# Side-chain requirements of a helical minibinder for ApaG

The binder covers a patch of β-strands and adjoining loops on the protein ApaG from Azotobacter vinelandii. The strands present aliphatic side chains among polar ones, while a loop beside them carries two acidic residues and a glycine. The binder is an 82-residue miniprotein with three helices.

Target sequence: MSDPRYQIDVSVETRYLPEQSQPEQNRYVFAYSVTIRNNGLLPAQLLSRHWLITDGDGHVQEVRGPGVIGTQPLLGPGQSHNYDSSTLLATQVGTMQGSYQMVAEDGHAFDAPIRPFRLAVPGALH

Starting binder sequence: QSALPYFAAMYLALEELPADMEEEREELEDLIEEMRRFTRLYRSEGKLSEAEFERRMEEKFEEFKELMAEVRRIKAEEEANQ

Folding the sequences together gives this model.
Amino acid sequence: MSDPRYQIDVSVETRYLPEQSQPEQNRYVFAYSVTIRNNGLLPAQLLSRHWLITDGDGHVQEVRGPGVIGTQPLLGPGQSHNYDSSTLLATQVGTMQGSYQMVAEDGHAFDAPIRPFRLAVPGALH
Amino acid sequence: QSALPYFAAMYLALEELPADMEEEREELEDLIEEMRRFTRLYRSEGKLSEAEFERRMEEKFEEFKELMAEVRRIKAEEEANQ
Repeated sequence: MSDPRYQIDVSVETRYLPEQSQPEQNRYVFAYSVTIRNNGLLPAQLLSRHWLITDGDGHVQEVRGPGVIGTQPLLGPGQSHNYDSSTLLATQVGTMQGSYQMVAEDGHAFDAPIRPFRLAVPGALH
Repeated sequence: QSALPYFAAMYLALEELPADMEEEREELEDLIEEMRRFTRLYRSEGKLSEAEFERRMEEKFEEFKELMAEVRRIKAEEEANQ
């Protein structure tokens, strides 16, 4: 059972960016828009991010870094934060997943999971 | 009055601490746990006044800053010996 003090929900929307891609060079760029919502009872702050990005050939890239877009959002109960970013794949399809490292106001550190989601060039899924 | 800024700074430092500084990592973890204990005494058990809680947290945060100054000193010495 999950602890009601520490409930962070992550949702992601994606889209392919053809203008920034170079398919002839196997460069496929995707935007993703992340919404991070604190549905828990305690205020919590995002400290860092951890992403695993898997392309269609099974190659995995790991990304770690402080914050999101230069910020460490502080989320009170019921508050959310949205940001946009992008990633580059060598294949027309792939997946992303990971976690955000959080700390609650009682000093408890925990991960907010990012469930796997698909990246795909339109038409690659015909 | 929120303790979050203290914990955020300390956990970020813990993530960035070089892997070969095991003693410094343990000291930082001990500081975090002590500050978590003060938070429990104040918020969950009602055994500290707000003023005493703030004072103890500030004292531990000063110890954290001293520890990080020592970490920076060690790293600078290692670079100078390259």

At the outset, binder helix 1 lays L4, F7, Y11, L12 and E15 across this surface, and helix 2 reaches the target's E105–H108 loop through R36 and R43. Each trial mutates the best binder so far, called the incumbent, and is compared with it. All structures and outcomes are computational predictions, and none has been measured.

## Trial 1: L4→K + A8→E + E15→R + T39→N

The predicted effect is strongly negative, and the binder can no longer be placed reliably. In the incumbent, L4 nestles among target P43, L74, V103, A104 and E105, while A8 lies at the edge of target L47 and V103. Charges are probably costly in these largely nonpolar surroundings, although replacing E15, which hydrogen-bonds to target S48, may also contribute.

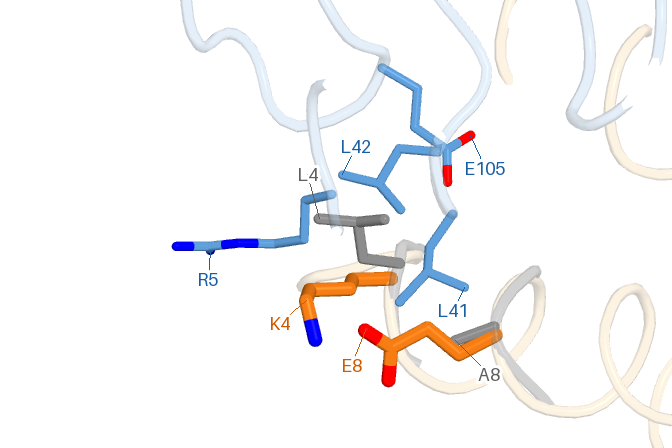
L4→K and A8→E near target R5, L41, L42 and E105, with the incumbent superposed on the variant's pose (old side chains gray, new ones orange, target residues blue). Here and below, any dashes link polar atoms that lie close in one sampled model; the description keeps to bonds found in a majority of the models.

## Trial 2: L4→V + A8→M + Y11→N + T39→K

This variant is far inferior by the score and has no dependable pose. Valine shortens the side chain at position 4, and asparagine removes a ring that lies against target L47, V103 and A109. Methionine meanwhile adds bulk where alanine only grazes the target. Lost nonpolar contact and crowding are both plausible causes.

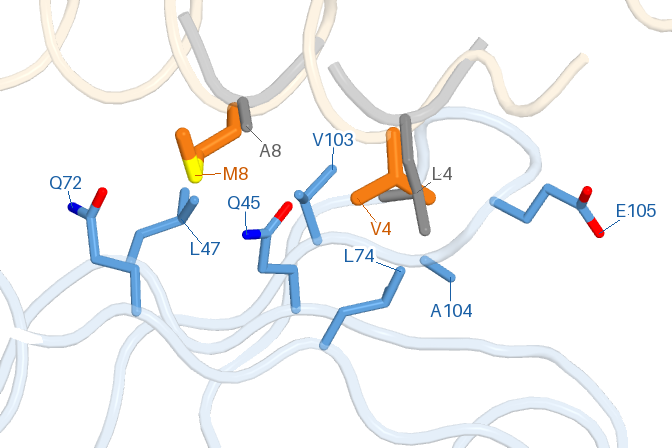
L4→V and A8→M among target Q45, L47, L74 and V103.

## Trial 3: D30→G + T39→V

The predicted effect is neutral, so the starting design remains the incumbent. Binder position 30 has no lasting contact with the target as either residue. T39 skims target E105 and D106, and the similarly sized valine still skims D106, which suggests that the threonine hydroxyl contributes little.

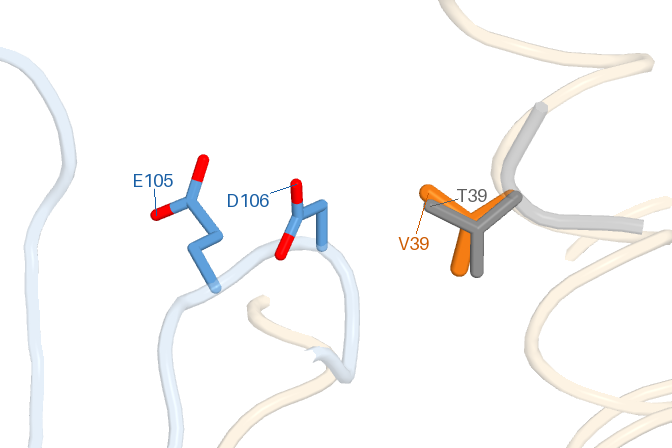
T39→V beside target E105 and D106.

## Trial 4: Q1→S + Y11→V + D30→G + R36→K

These mutations are expected neither to help nor to hurt, and are not retained. Binder Y11 and R36 both give up hydrogen bonds to the backbone of target G107, although V11 still meets target L47 and K36 still rests against G107. Binder L4 trades target P43 and A104 for Q45, and binder E15 gains target Q101. The hydrogen bonds appear dispensable, or else the new contacts offset their loss.

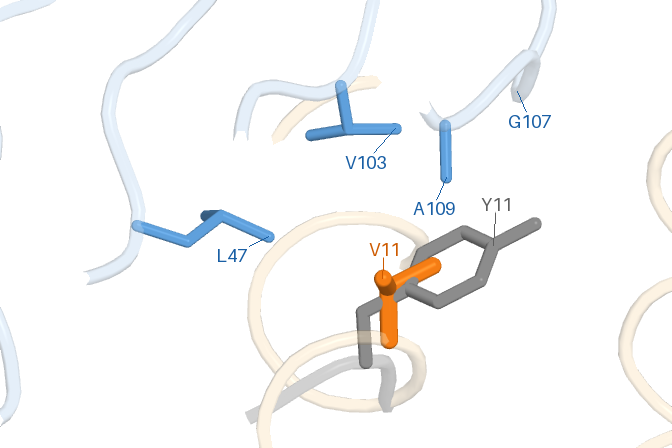
Y11→V with target L47, V103, G107 and A109.

## Trial 5: L4→Y + F7→R

The pair is expected to hurt severely, and no reliable placement emerges. Tyrosine brings a large, hydroxyl-bearing ring to the leucine's site, while arginine replaces a flat face resting on target G107. Because glycine leaves the backbone exposed, an aromatic ring may cover it better than a flexible, charged chain. Either mutation could be responsible.

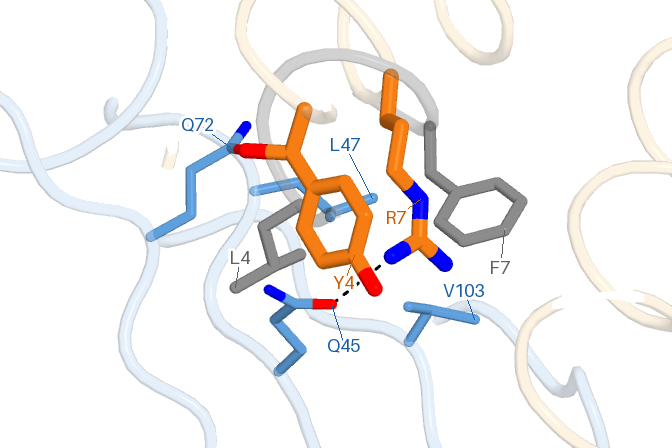
L4→Y and F7→R near target Q45, L47, Q72 and V103, with the incumbent superposed on the variant's pose.

## Trial 6: E15→I + R36→K + R56→K

The predicted effect is slightly positive, and this variant becomes the incumbent. I15 forgoes the glutamate's hydrogen bond to target S48 and only brushes that residue. K36 stays against target G107 but loses the backbone hydrogen bond and the contact with target H108, while binder position 56 lies outside the interface. The contacts do not explain the gain, though removing a charge beside the strands might lower the cost of shedding water.

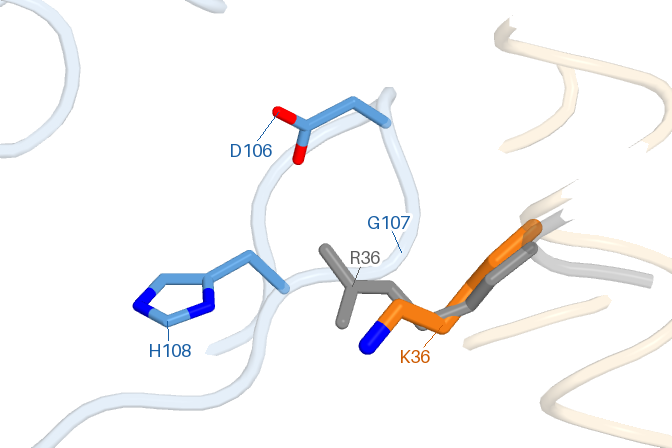
R36→K beside target D106, G107 and H108.

## Trial 7: S49→T + E58→D

By the score, this variant is level with the incumbent, which stays. Both mutations are conservative, one in a binder loop and one in helix 3, and neither position engages the target. Binder L4 loses its contact with target E105 at no evident cost.

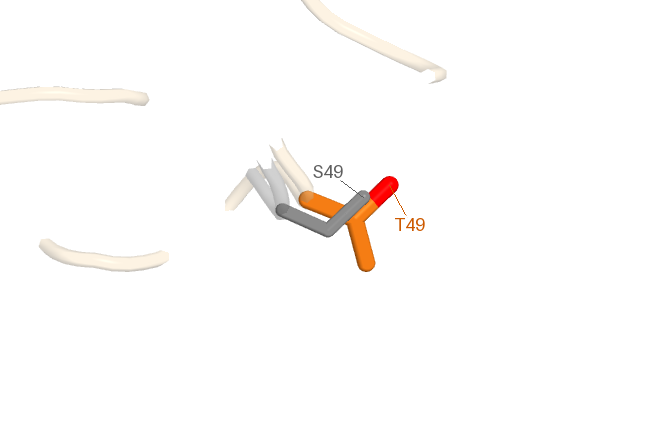
S49→T, with no target residue near enough to draw.

## Trial 8: L4→F + R43→N

No appreciable effect is predicted, and neither mutation is kept. F4 reaches the same target residues as leucine, including P43, L74 and V103, so the site seems able to accommodate a nonpolar ring. N43, like the arginine in this incumbent, only grazes target E105. Nearby, binder F7 exchanges target D106 for V103, and binder I15 gains target Q101.

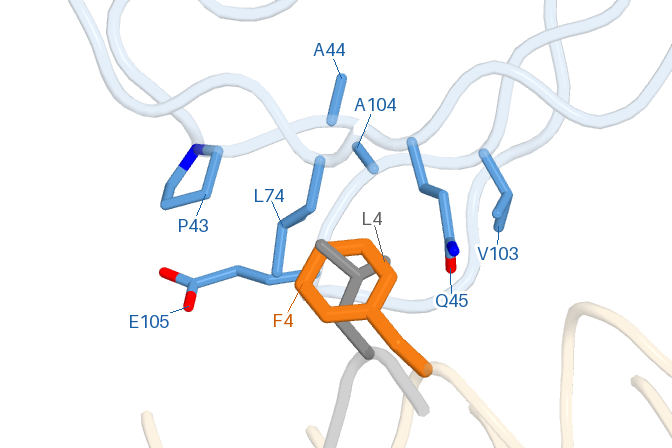
L4→F among target P43, A44, Q45, L74 and V103–E105.

## Trial 9: A3→N + A8→D + T39→H + R43→Y

The combination is far inferior by the score, leaving the pose uncertain. Aspartate at position 8 would put a carboxylate near target L47 and V103, as glutamate would in trial 1. Rings at binder positions 39 and 43 might also crowd target D106 and E105. A preference for alanine at position 8 is plausible, but no mutation is isolated here.

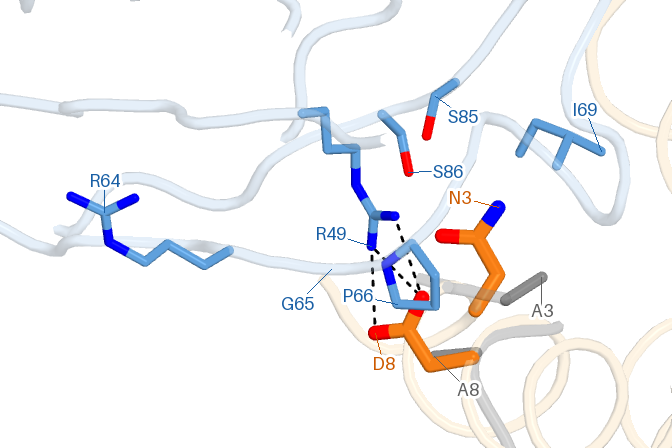
A8→D and A3→N near target R49, R64, P66 and I69, with the incumbent superposed on the variant's pose.

## Trial 10: L4→I + F7→L + Y11→L + L12→G

A large negative effect is predicted, with no trustworthy binding mode. The first three mutations keep helix 1 hydrophobic but reshape it, removing both aromatic rings that meet the target. Glycine deletes the side chain touching target L47 and Q72 and may loosen the helix. Hydrophobic character alone seems insufficient to seat the binder.

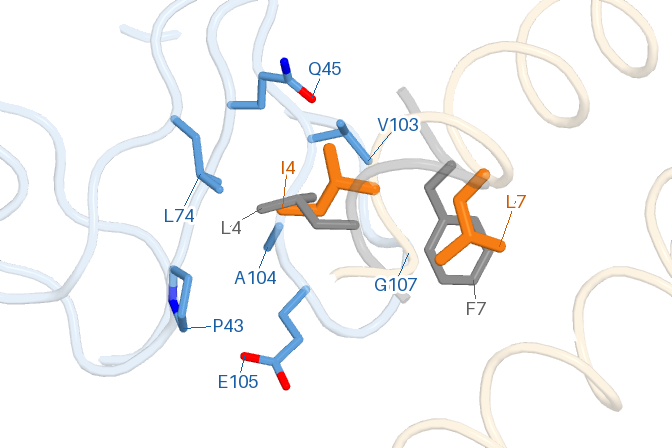
L4→I and F7→L with target P43, L74, V103 and G107.

## Trial 11: L4→Y + R43→Y

Together the tyrosines are expected to hurt greatly, and the binder's position is unresolved. The comparison with trial 8 is instructive, since the phenylalanine tolerated at position 4 differs from tyrosine only by a hydroxyl. Burying that group near target L74 and V103 may be costly. However, R43→Y, beside target E105, also occurs in trial 9 and cannot be excluded.

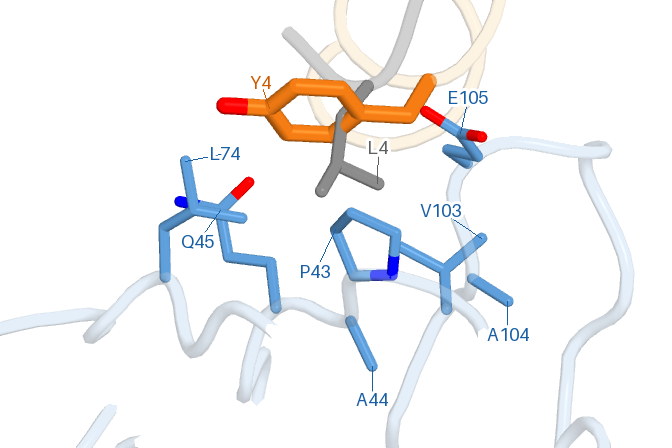
L4→Y among target P43, A44, Q45, L74 and V103–E105.

## Trial 12: P5→K + L12→Q + K36→R + E78→R

The predicted effect is plainly negative. Q12 hydrogen-bonds to target Q72 but abandons the leucine's contact with target L47. R36 recovers its hydrogen bond to target G107 and its contact with H108, and binder I15 and R43 gain target L47 and E105, respectively. These additions may fail to repay the loss of leucine, although binder positions 5 and 78, both outside the interface, could act indirectly.

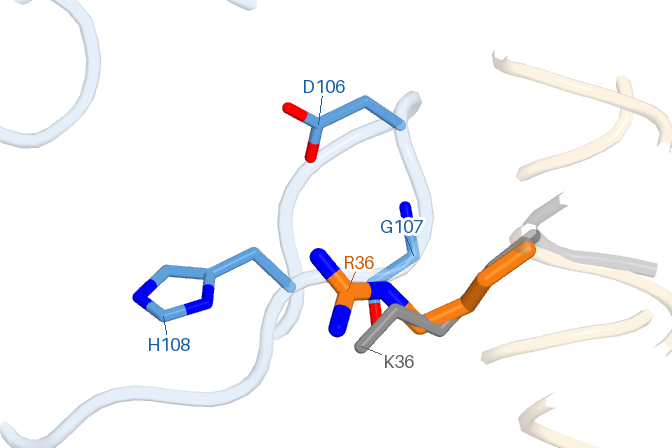
K36→R beside target D106, G107 and H108.

## Trial 13: L4→Y + F7→H + Y11→S + R43→K

By the score, this set is greatly inferior. The binder adopts a different pose, in which none of the mutated residues holds a contact with the target. Positions 4, 7 and 11 all become more polar, which probably erodes the nonpolar face that covers target L47, V103 and G107 in the incumbent.

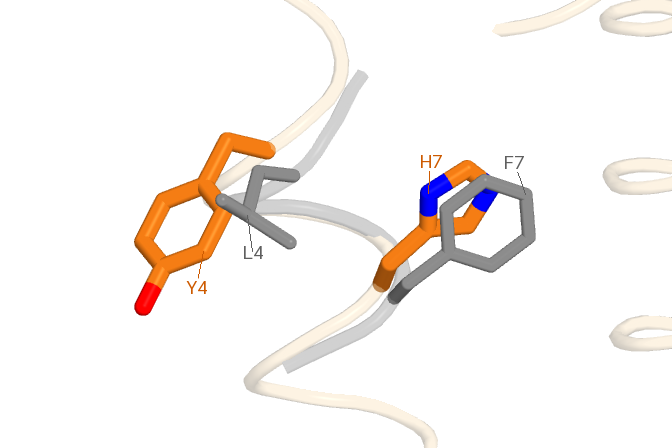
L4→Y and F7→H, with the incumbent superposed on the variant's pose and no target residue near enough to draw.

## Trial 14: S2→Y + F7→T + Y11→L

These mutations are expected to hurt badly, and no convincing pose is found. Binder L4 is untouched, so it apparently cannot hold the interface alone. Threonine is probably too small to replace the F7 ring over target D106 and G107. The leucine at position 11, shared with trial 10, and the bulky Y2 near target E105 are other possible causes.

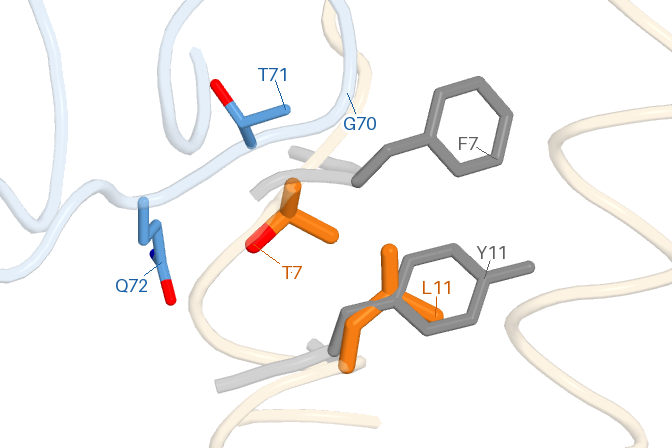
F7→T and Y11→L near target G70, T71 and Q72, with the incumbent superposed on the variant's pose.

## Trial 15: Q1→S + Y11→V

The predicted effect is clearly positive, and both mutations pass into the incumbent. V11 retains target L47 and V103 while giving up A109 and the hydrogen bond to G107. Binder I15 gains target Q101, and binder L4 loses target A104. Since position 1 makes no steady contact, valine is the likelier contributor, perhaps because its compact branch suits the aliphatic strand surface.

Both mutations also appear in the neutral trial 4, so their value seems to depend on context. One difference is that isoleucine now replaces glutamate at position 15, a helical turn from the valine.

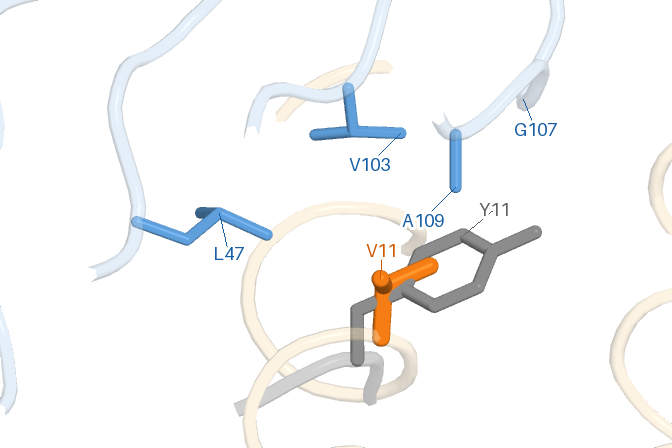
Y11→V with target L47, V103, G107 and A109.

## Trial 16: E24→H + E26→K + E66→K + M68→N

The variant is equivalent by the score and is set aside. These positions in helices 2 and 3 make no sustained contact with the target before or after mutation. The marked shift toward positive charge therefore seems to matter little when it occurs away from the interface.

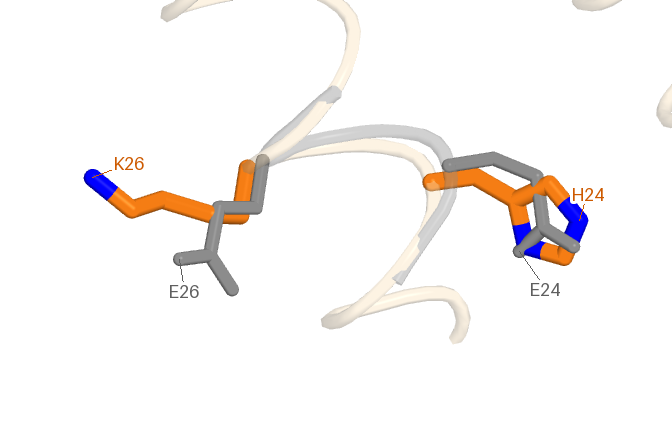
E24→H and E26→K, with no target residue near enough to draw.

## Trial 17: A9→P + E16→M + M35→G + S44→E

This set is expected to help slightly and is carried forward. M16 only brushes target P66, as glutamate does, and the other positions do not engage the target. Elsewhere, binder I15 gains target L47, and binder L4 exchanges target Q45 for A104. Proline and glycine usually destabilize helices and might subtly shift them here, but the mutated residues' own contacts do not account for the gain.

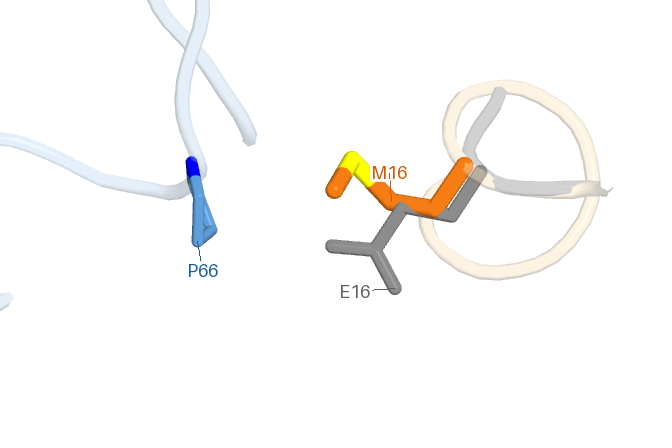
E16→M beside target P66.

## Trial 18: L4→V + F7→L + R43→F

The predicted effect is large and negative. V4 touches target Q45 and E105 but no longer reaches P43, V103 or A104. L7 keeps only target G107, and F43 cannot form the arginine's salt bridge to target E105. Binder V11, I15 and K36 also lose contacts, suggesting that the whole face sits less well. A new backbone hydrogen bond from binder A3 to target E105 and a salt bridge from binder E44 to target R5 do not compensate.

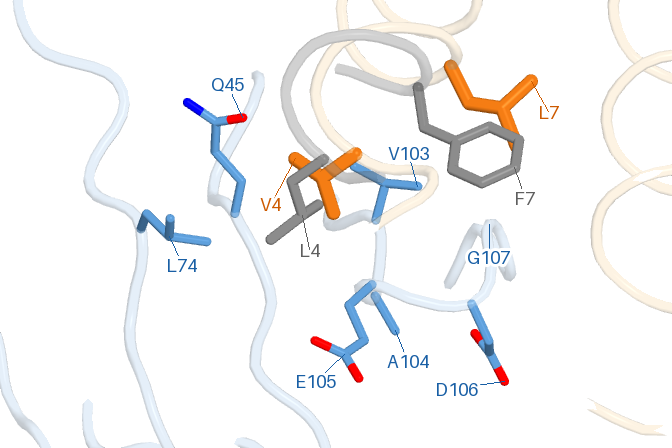
L4→V and F7→L with target Q45, L74 and V103–G107.

## The resulting design and what ApaG asks of a binder

The best design is that of trial 17, which also inherits the mutations of trials 6 and 15. It is far superior to the starting design by the score, and its interface is predicted with confidence.

Final binder sequence: SSALPYFAPMVLALIMLPADMEEEREELEDLIEEGKRFTRLYREEGKLSEAEFERKMEEKFEEFKELMAEVRRIKAEEEANQ

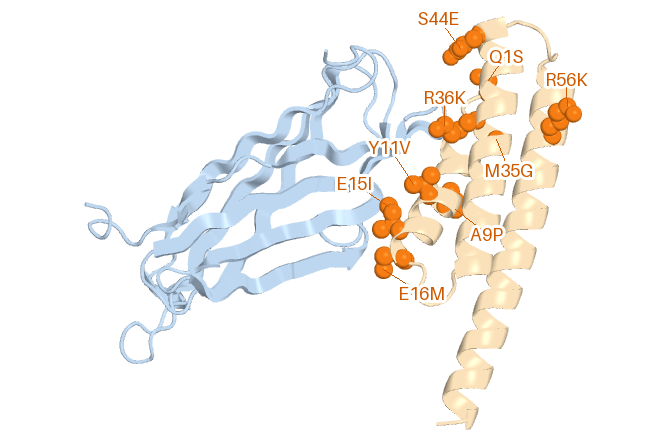
The final complex, with the target pale blue, the binder pale orange and side chains that differ from the start as orange spheres.

The predictions favor a continuous nonpolar stripe along binder helix 1. Position 4 suits leucine against target P43 and V103–E105, with phenylalanine apparently tolerated. Position 7 suits phenylalanine over target E105–G107, and every variant replacing it fares far worse, though always alongside other mutations. Binder V11, L12 and I15 gather around target L47, where aliphatic contact seems more useful than added hydrogen bonds. From helix 2, K36 rests against target G107, and R43 pairs with target E105, although asparagine is tolerated there in an earlier background.

The predictions disfavor combinations that put polar, charged or β-branched residues at position 4, charged or bulky residues at position 8, glycine or glutamine at position 12, or aromatic residues at position 43. Because the mutations arrive in groups, these preferences are inferences from recurring patterns.